# Shaping a nanobody against a PepSY-containing protein

How does a binder grip a surface that mixes exposed hydrophobic groups with charges? The target, Propeptide, PepSY and peptidase M4 from Gammaproteobacteria, offers strands bearing both, beside a short loop with an aromatic ring. Burying greasy groups is generally favorable, while burying a charge is costly unless it finds a partner.

Target: MQAKKAMLTALFLGTATLTAGAYADDVGPDQAMKLVQEGKVKSFEELNKAALDQHPNARIEETELEKEFGGYVYKVELRDQDNVQWDVELNAANGEVIRNERDD

Starting nanobody: QVQLAESGGGLVQAGGSLRLSCAASGRTDSIYAMGWFRQAPGKERDFVAGIWLQNGIIYYADSVKGRFTITRDNYKNTLYLQMDSLKPEDTAVYYCKGAVSTGSGSGYYYVWGQGTLVTVSS

Structure prediction before any mutation:
Amino acid sequence: MQAKKAMLTALFLGTATLTAGAYADDVGPDQAMKLVQEGKVKSFEELNKAALDQHPNARIEETELEKEFGGYVYKVELRDQDNVQWDVELNAANGEVIRNERDD
Amino acid sequence: QVQLAESGGGLVQAGGSLRLSCAASGRTDSIYAMGWFRQAPGKERDFVAGIWLQNGIIYYADSVKGRFTITRDNYKNTLYLQMDSLKPEDTAVYYCKGAVSTGSGSGYYYVWGQGTLVTVSS
């Protein structure tokens, strides 16, 4: 069973109640910057580069930092030249690729 | 499909120990993270301990660090939680959670066990 796309839906103002249910421990921008400053996660520049290295010539459509299983996961939604969407998840502390899957 | 089954819960006196097991079955090679969560009556489900299976990195909640130990038996596809120096505050239903990669489409999914009750009497 595939995870629903709603788990990766960007947070936005209004009626997007699924974001609270899809991501139990979203990290907001202020906390994310604090984690980078404390050296607990890599910079977003480094994490973005690590994600883009998985799919050359793709562009980033969405990013999110989440707390999962006690660690931090940087989630990146990429779009490649063939208009295929990719989900890349990184261990935010070291940049290691955890998941790299085609999205529908 | 991946299925998780917890066992090992029970009644124990404060200061005692208990070992929980989480047996994974099905397509267990698709699991990339596993962990323990707990839910006390009237509270939200809280993280206890987790492991990232690809690199073996382990995390603990501050409230259990030094008292609880997570381990894994890859041969049996079983995750364990050794709980020592138990306190009444540890009373909860303990759930095993797995994160499973689909491998061929978009996304991933979480799987939960049905839970095992741990009661710590004072």
């Amino acid at each position: 069973m595939q995870a629903k796309k709603a788990m990766l839906t960007a947070l936005f103002l209004g009626t997007a109640t699924l974001t609270a249910g899809a991501y139990a421990d979203d990290v907001g921008p202020d906390q994310a910057m604090k984690l980078v400053q404390e050296g607990k996660v890599k910079s977003f520049e480094e994490l973005n580069k690590a994600a883009l290295d998985q799919h050359p010539n793709a562009r980033i459509e969405e990013t999110e930092l989440e707390k999962e299983f006690g660690g931090y996961v940087y989630k990146v939604e990429l779009r490649d030249q063939d208009n295929v969407q990719w989900d890349v998840e990184l261990n935010a502390a070291n940049g290691e690729v955890i998941r790299n899957e085609r999205d529908d | 499909q991946v299925q998780l089954a917890e066992s090992g819960g029970g009644l124990v006196q404060a200061g005692g120990s208990l070992r929980l097991s989480c047996a994974a079955s099905g397509r267990t090679d698709s699991i990339y993270a596993m962990g323990w969560f707990r839910q006390a009556p009237g509270k939200e489900r809280d993280f206890v301990a987790g492991i990232w299976l690809q690199n073996g990195i382990i995390y603990y909640a501050d409230s259990v660090k030094g008292r609880f130990t997570i381990t894994r038996d890859n041969y049996k596809n079983t995750l364990y939680l050794q709980m020592d120096s138990l306190k009444p505050e540890d009373t909860a239903v303990y759930y095993c959670k797995g994160a499973v990669s689909t491998g061929s489409g978009s996304g991933y999914y979480y799987v939960w066990g049905q839970g095992t009750l741990v009661t710590v009497s004072s």

All structures and outcomes here are computational predictions, and none comes from an assay. Numbering is sequential along each chain, not by an antibody scheme. Each trial mutates the nanobody and is compared with the parent sequence, the best design so far.

## Trial 1

What does S106→R do in CDR3?

Prediction: Binding is essentially unchanged. Serine hydrogen-bonds to and rests against target D103, whereas arginine only grazes K4 and D103, forming no salt bridge. Serine stays.

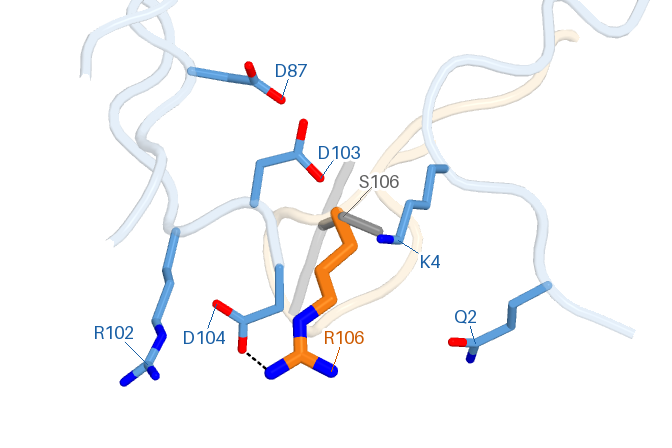
S106→R near target K4 and D103, with the old side chain gray, the new one orange and target residues blue. Only one of the repeated predictions is pictured each time, with dashes for its possible hydrogen bonds; only those that persist from model to model count as bonds in the text.

## Trial 2

How does T102→S in CDR3 fare?

Prediction: Binding should stay about level. Neither residue makes steady contact with the target, so the lost methyl group probably matters little. The parent sequence stands.

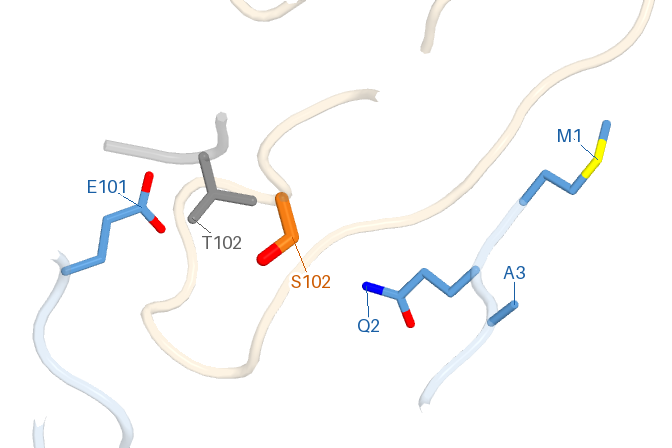
T102→S with target M1, Q2, A3 and E101.

## Trial 3

What follows from Y108→K in CDR3?

Prediction: The mutation is predicted to boost binding greatly. Tyrosine packs against and hydrogen-bonds to target A3 (backbone to backbone) and K75. Lysine instead forms salt bridges with E68 and E89, which apparently outweigh the like charge of nearby K75.

The pose shifts: binder Y32 gains a hydrogen bond to target E68, W52 packs against G71, and S101 trades its bond to E101 for one to the I98 backbone. Binder N55 loses its bond to E96. K108 enters the parent sequence.

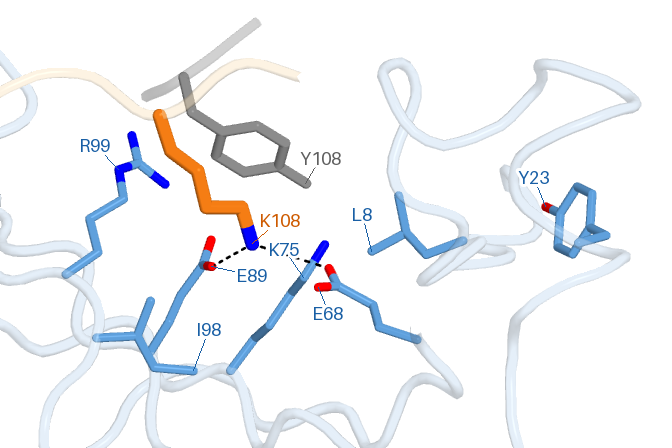
Y108→K with target E68, K75 and E89.

## Trial 4

What happens with G35→M in CDR1?

Prediction: Expected binding is greatly diminished. Glycine lightly touches target F69, and methionine yields no reliable model of the complex. A side chain here probably crowds the space for that ring. Glycine stays.

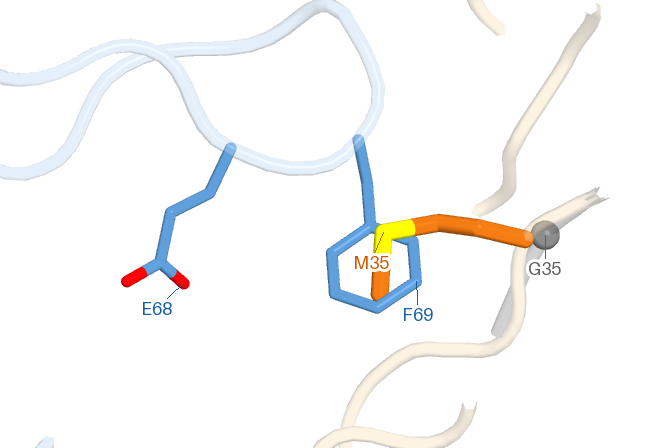
G35→M laid onto the parent's pose, with target E68 and F69.

## Trial 5

What is the effect of G105→M in CDR3?

Prediction: Binding holds roughly steady. Glycine makes a backbone-to-backbone hydrogen bond with target N100, while methionine packs against H55 and W86, perhaps an even exchange. The mutation is not kept.

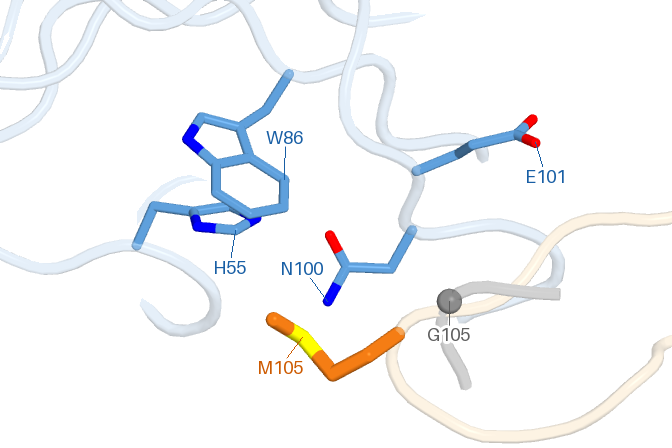
G105→M with target H55, W86 and N100.

## Trial 6

How does G35→H in CDR1 compare?

Prediction: It is predicted to diminish binding sharply. Glycine's light contact with target F69 gives way to a complex that cannot be placed reliably. Since histidine and methionine differ chemically but fare alike, bulk is the likely problem. Glycine remains.

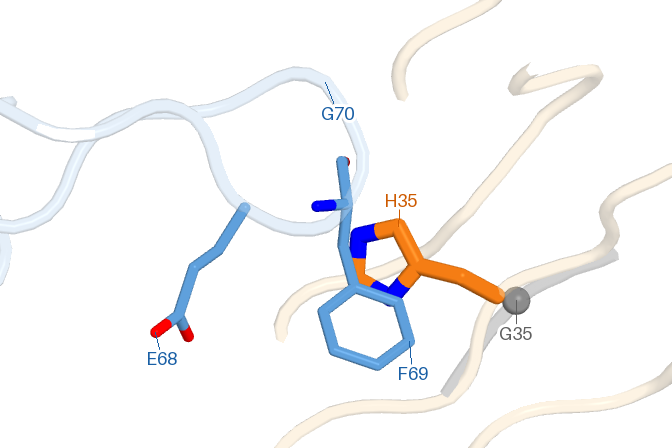
G35→H laid onto the parent's pose, with target E68, F69 and G70.

## Trial 7

What do M34→V in CDR1 and Y59→L in CDR2 do together?

Prediction: The pair is expected to diminish binding. Position 34 grazes target F69 either way. Y59 lies against G70 and G71, where glycine leaves backbone open to a flat ring, but leucine only brushes these and F69.

The pose shifts, and the contacts gained by binder Y32, W52 and S101 in trial 3 disappear. Y32 now packs against target R99, and S101 returns to E101. The mutations' effects cannot be separated, and neither is kept.

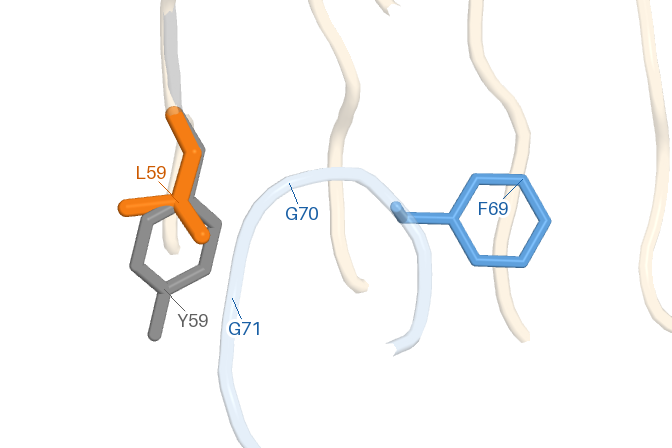
Y59→L with target F69, G70 and G71, the old binder laid onto the new pose.

## Trial 8

What about Y59→Q alone?

Prediction: Modelled binding diminishes. Glutamine merely skims target F69, G70 and N91, in place of tyrosine's packing against G70 and G71. As the pose moves, binder Y32 loses E68 and I98, and W52 loses G71, though S101 regains E101. With trial 7, this suggests that the flat ring steadies the pose. Tyrosine stays.

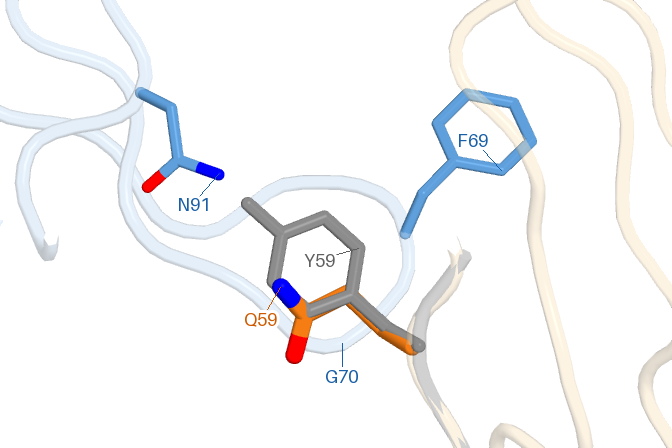
Y59→Q with target F69, G70 and N91, the old binder laid onto the new pose.

## Trial 9

What comes of A33→W in CDR1?

Prediction: This is predicted to diminish binding severely. Alanine packs against target F69, while tryptophan leaves no dependable binding arrangement. Its large indole probably takes the room F69 needs. Alanine is retained.

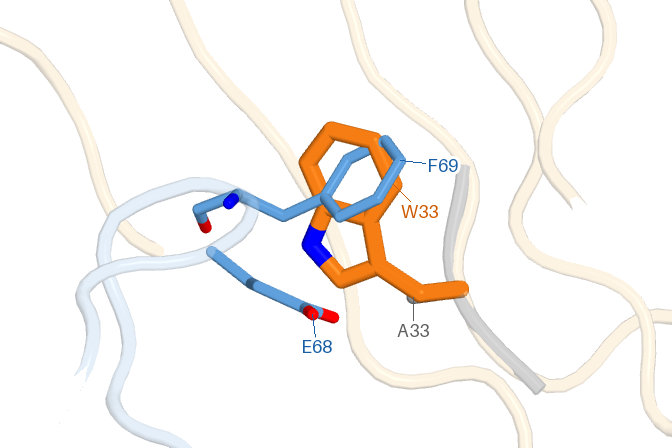
A33→W laid onto the parent's pose, with target E68 and F69.

## Trial 10

What does Y32→F change in CDR1?

Prediction: Computed binding is diminished. Phenylalanine still packs against target I98 but lacks the hydroxyl that bonds to E68. Binder S101 also loses its bond to the I98 backbone, so the hydroxyl may help hold neighboring contacts in place. Tyrosine remains.

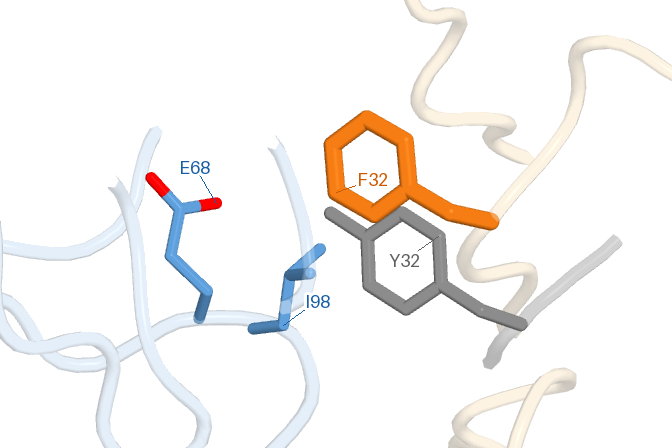
Y32→F with target E68 and I98.

## Trial 11

How does W52→Y in CDR2 turn out?

Prediction: The swap is expected to diminish binding. Tryptophan spans target E68, G71, V73, N91 and I98. In a shifted pose, tyrosine hydrogen-bonds to the side chain and backbone of E68 and packs against F69 and I98. Binder Y32 gains packing on R99, and S101 moves from I98 to E101. The new bonds apparently cannot replace the indole's broad coverage, and tryptophan stays.

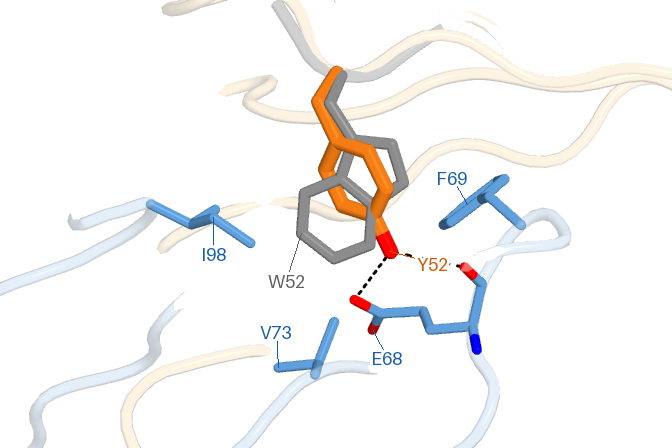
W52→Y with target E68, F69, V73 and I98, the old binder laid onto the new pose.

## Trial 12

What results from combining A99→G and S106→R in CDR3?

Prediction: Together they are predicted to boost binding greatly. Alanine packs against target F69, which glycine only brushes. At 106, serine grazes E101, and arginine grazes N100 and E101. Binder Y32 gains packing on F69, and S101 on I98.

Removing the methyl group may let these neighbors settle closer. However, S106→R made little difference alone only in an earlier parent, and A99→G is not tested alone, so neither can take the credit. Both join the parent sequence.

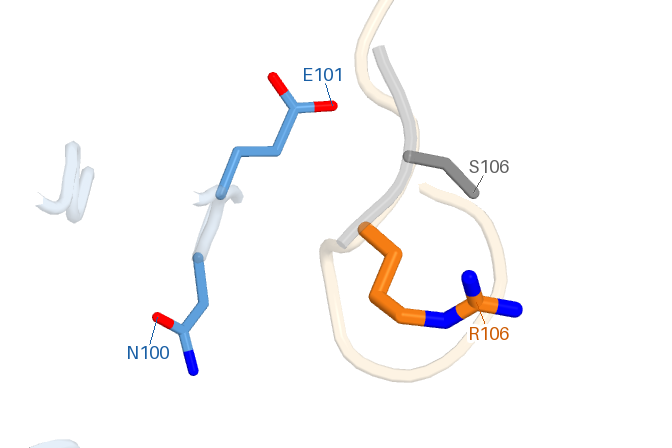
S106→R with target N100 and E101.

## Trial 13

What does I57→N do in CDR2?

Prediction: A boost in binding is expected. Isoleucine has no steady target contact, asparagine just reaches A93, and binder W52 loses its packing on G71. These contacts do not explain the gain, though a polar residue may suit this peripheral spot. N57 is carried forward.

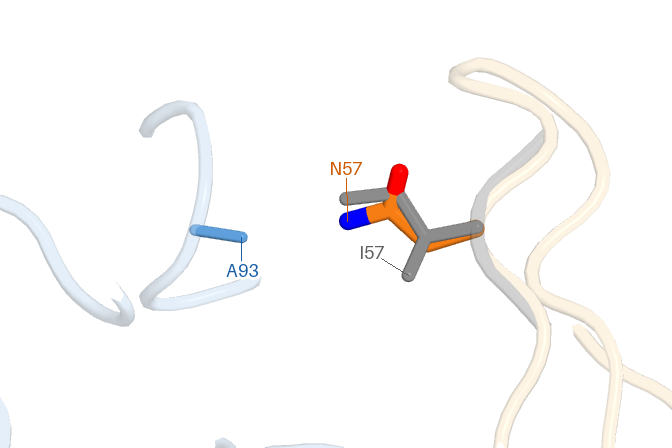
I57→N with target A93, the old binder laid onto the new pose.

## Trial 14

What happens with G98→P in CDR3?

Prediction: Modelled binding is greatly diminished. Both residues only graze target F69, but the pose shifts. Binder Y32 loses F69, and S101 loses its bond to the target's I98 backbone. W52 moves its backbone-directed bond from E68 to F69 and regains G71. Proline may distort the base of CDR3, and glycine stays.

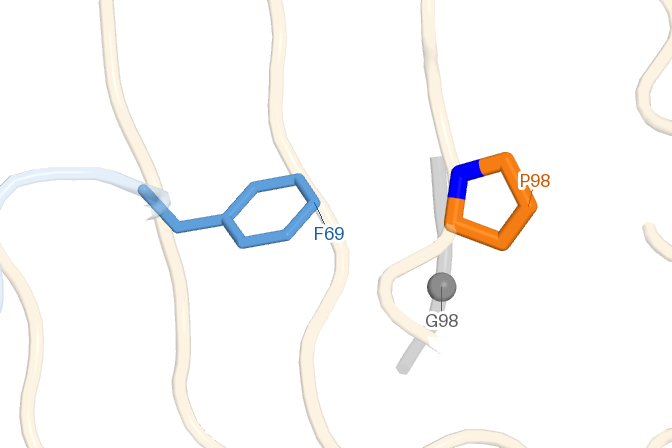
G98→P with target F69.

## Trial 15

How do Y32→W in CDR1 and G98→I in CDR3 fare together?

Prediction: They are predicted to diminish binding greatly. Tryptophan keeps tyrosine's packing against target F69 and I98 and adds E68 and V73, but loses the hydrogen bond to E68. Isoleucine, like glycine, only brushes F69. Binder W52 gains a bond to the F69 backbone and packing on G71 and Y72.

The missing hydroxyl and a less accommodating residue at binder position 98 would fit trials 10 and 14, but neither cause is isolated here. Both mutations are dropped.

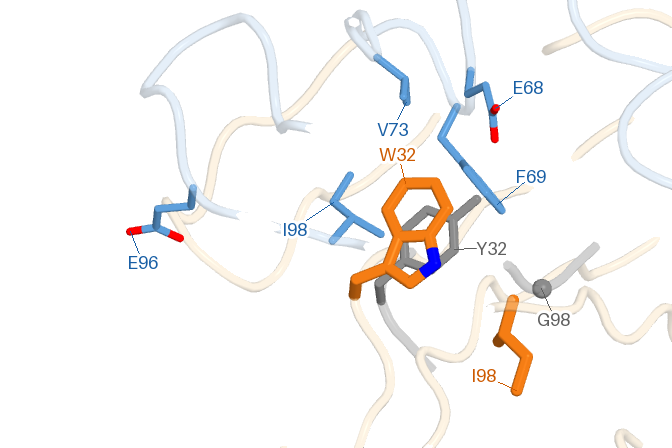
Y32→W and G98→I with target E68, F69, V73 and I98.

## Trial 16

What is the effect of S101→H in CDR3?

Prediction: Binding is expected to diminish. Serine packs against target I98 and hydrogen-bonds to its backbone, while histidine makes only glancing contact. The ring probably cannot fit where the short hydroxyl does. Serine is kept.

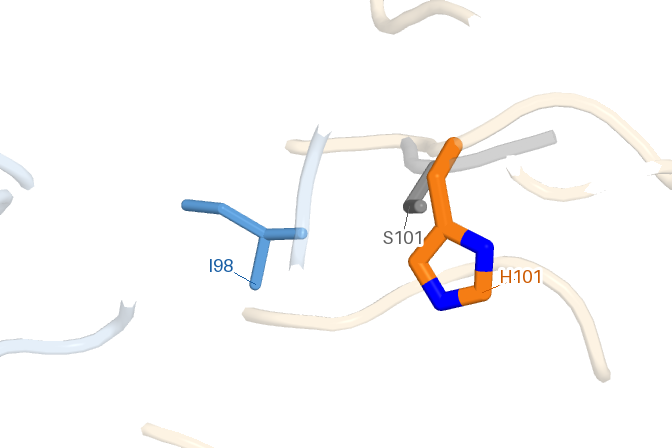
S101→H with target I98.

## What does this target want from a binder?

The best design carries I57→N, A99→G, S106→R and Y108→K. It is predicted to bind far better than the starting nanobody, with a confidently modelled interface.

Final nanobody: QVQLAESGGGLVQAGGSLRLSCAASGRTDSIYAMGWFRQAPGKERDFVAGIWLQNGNIYYADSVKGRFTITRDNYKNTLYLQMDSLKPEDTAVYYCKGGVSTGSGRGKYYVWGQGTLVTVSS

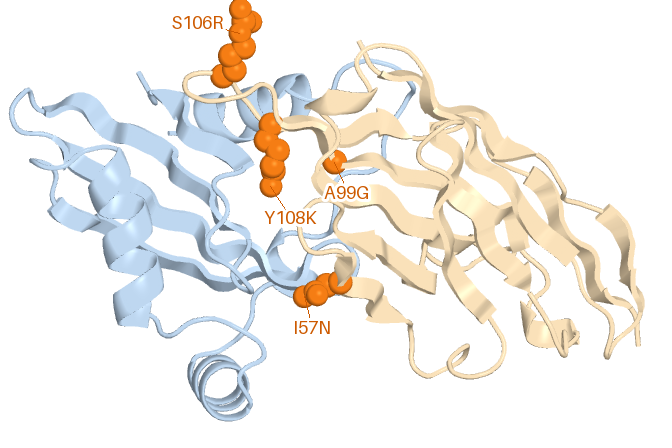
The final complex, with the target pale blue, the binder pale orange and side chains that differ from the start as orange spheres.

The predictions favor a roomy pocket for target F69, lined by binder Y32, A33, F37, F47, K97 and Y110, with glycines at 35 and 98. They favor lysine at 108 to pair with target E68 and E89, and tyrosine at 32 to bond to E68, as Y110 also does. Binder W52 supplies broad coverage over V73 and I98, Y59 a flat ring against G70 and G71, and S101 a small hydroxyl for the I98 backbone. N57 is favored for unclear reasons, and G99 and R106 as a pair.

The predictions argue against bulk at binder positions 33, 35 and 101, proline at 98, smaller replacements at 52 or 59, and removing the hydroxyl at 32.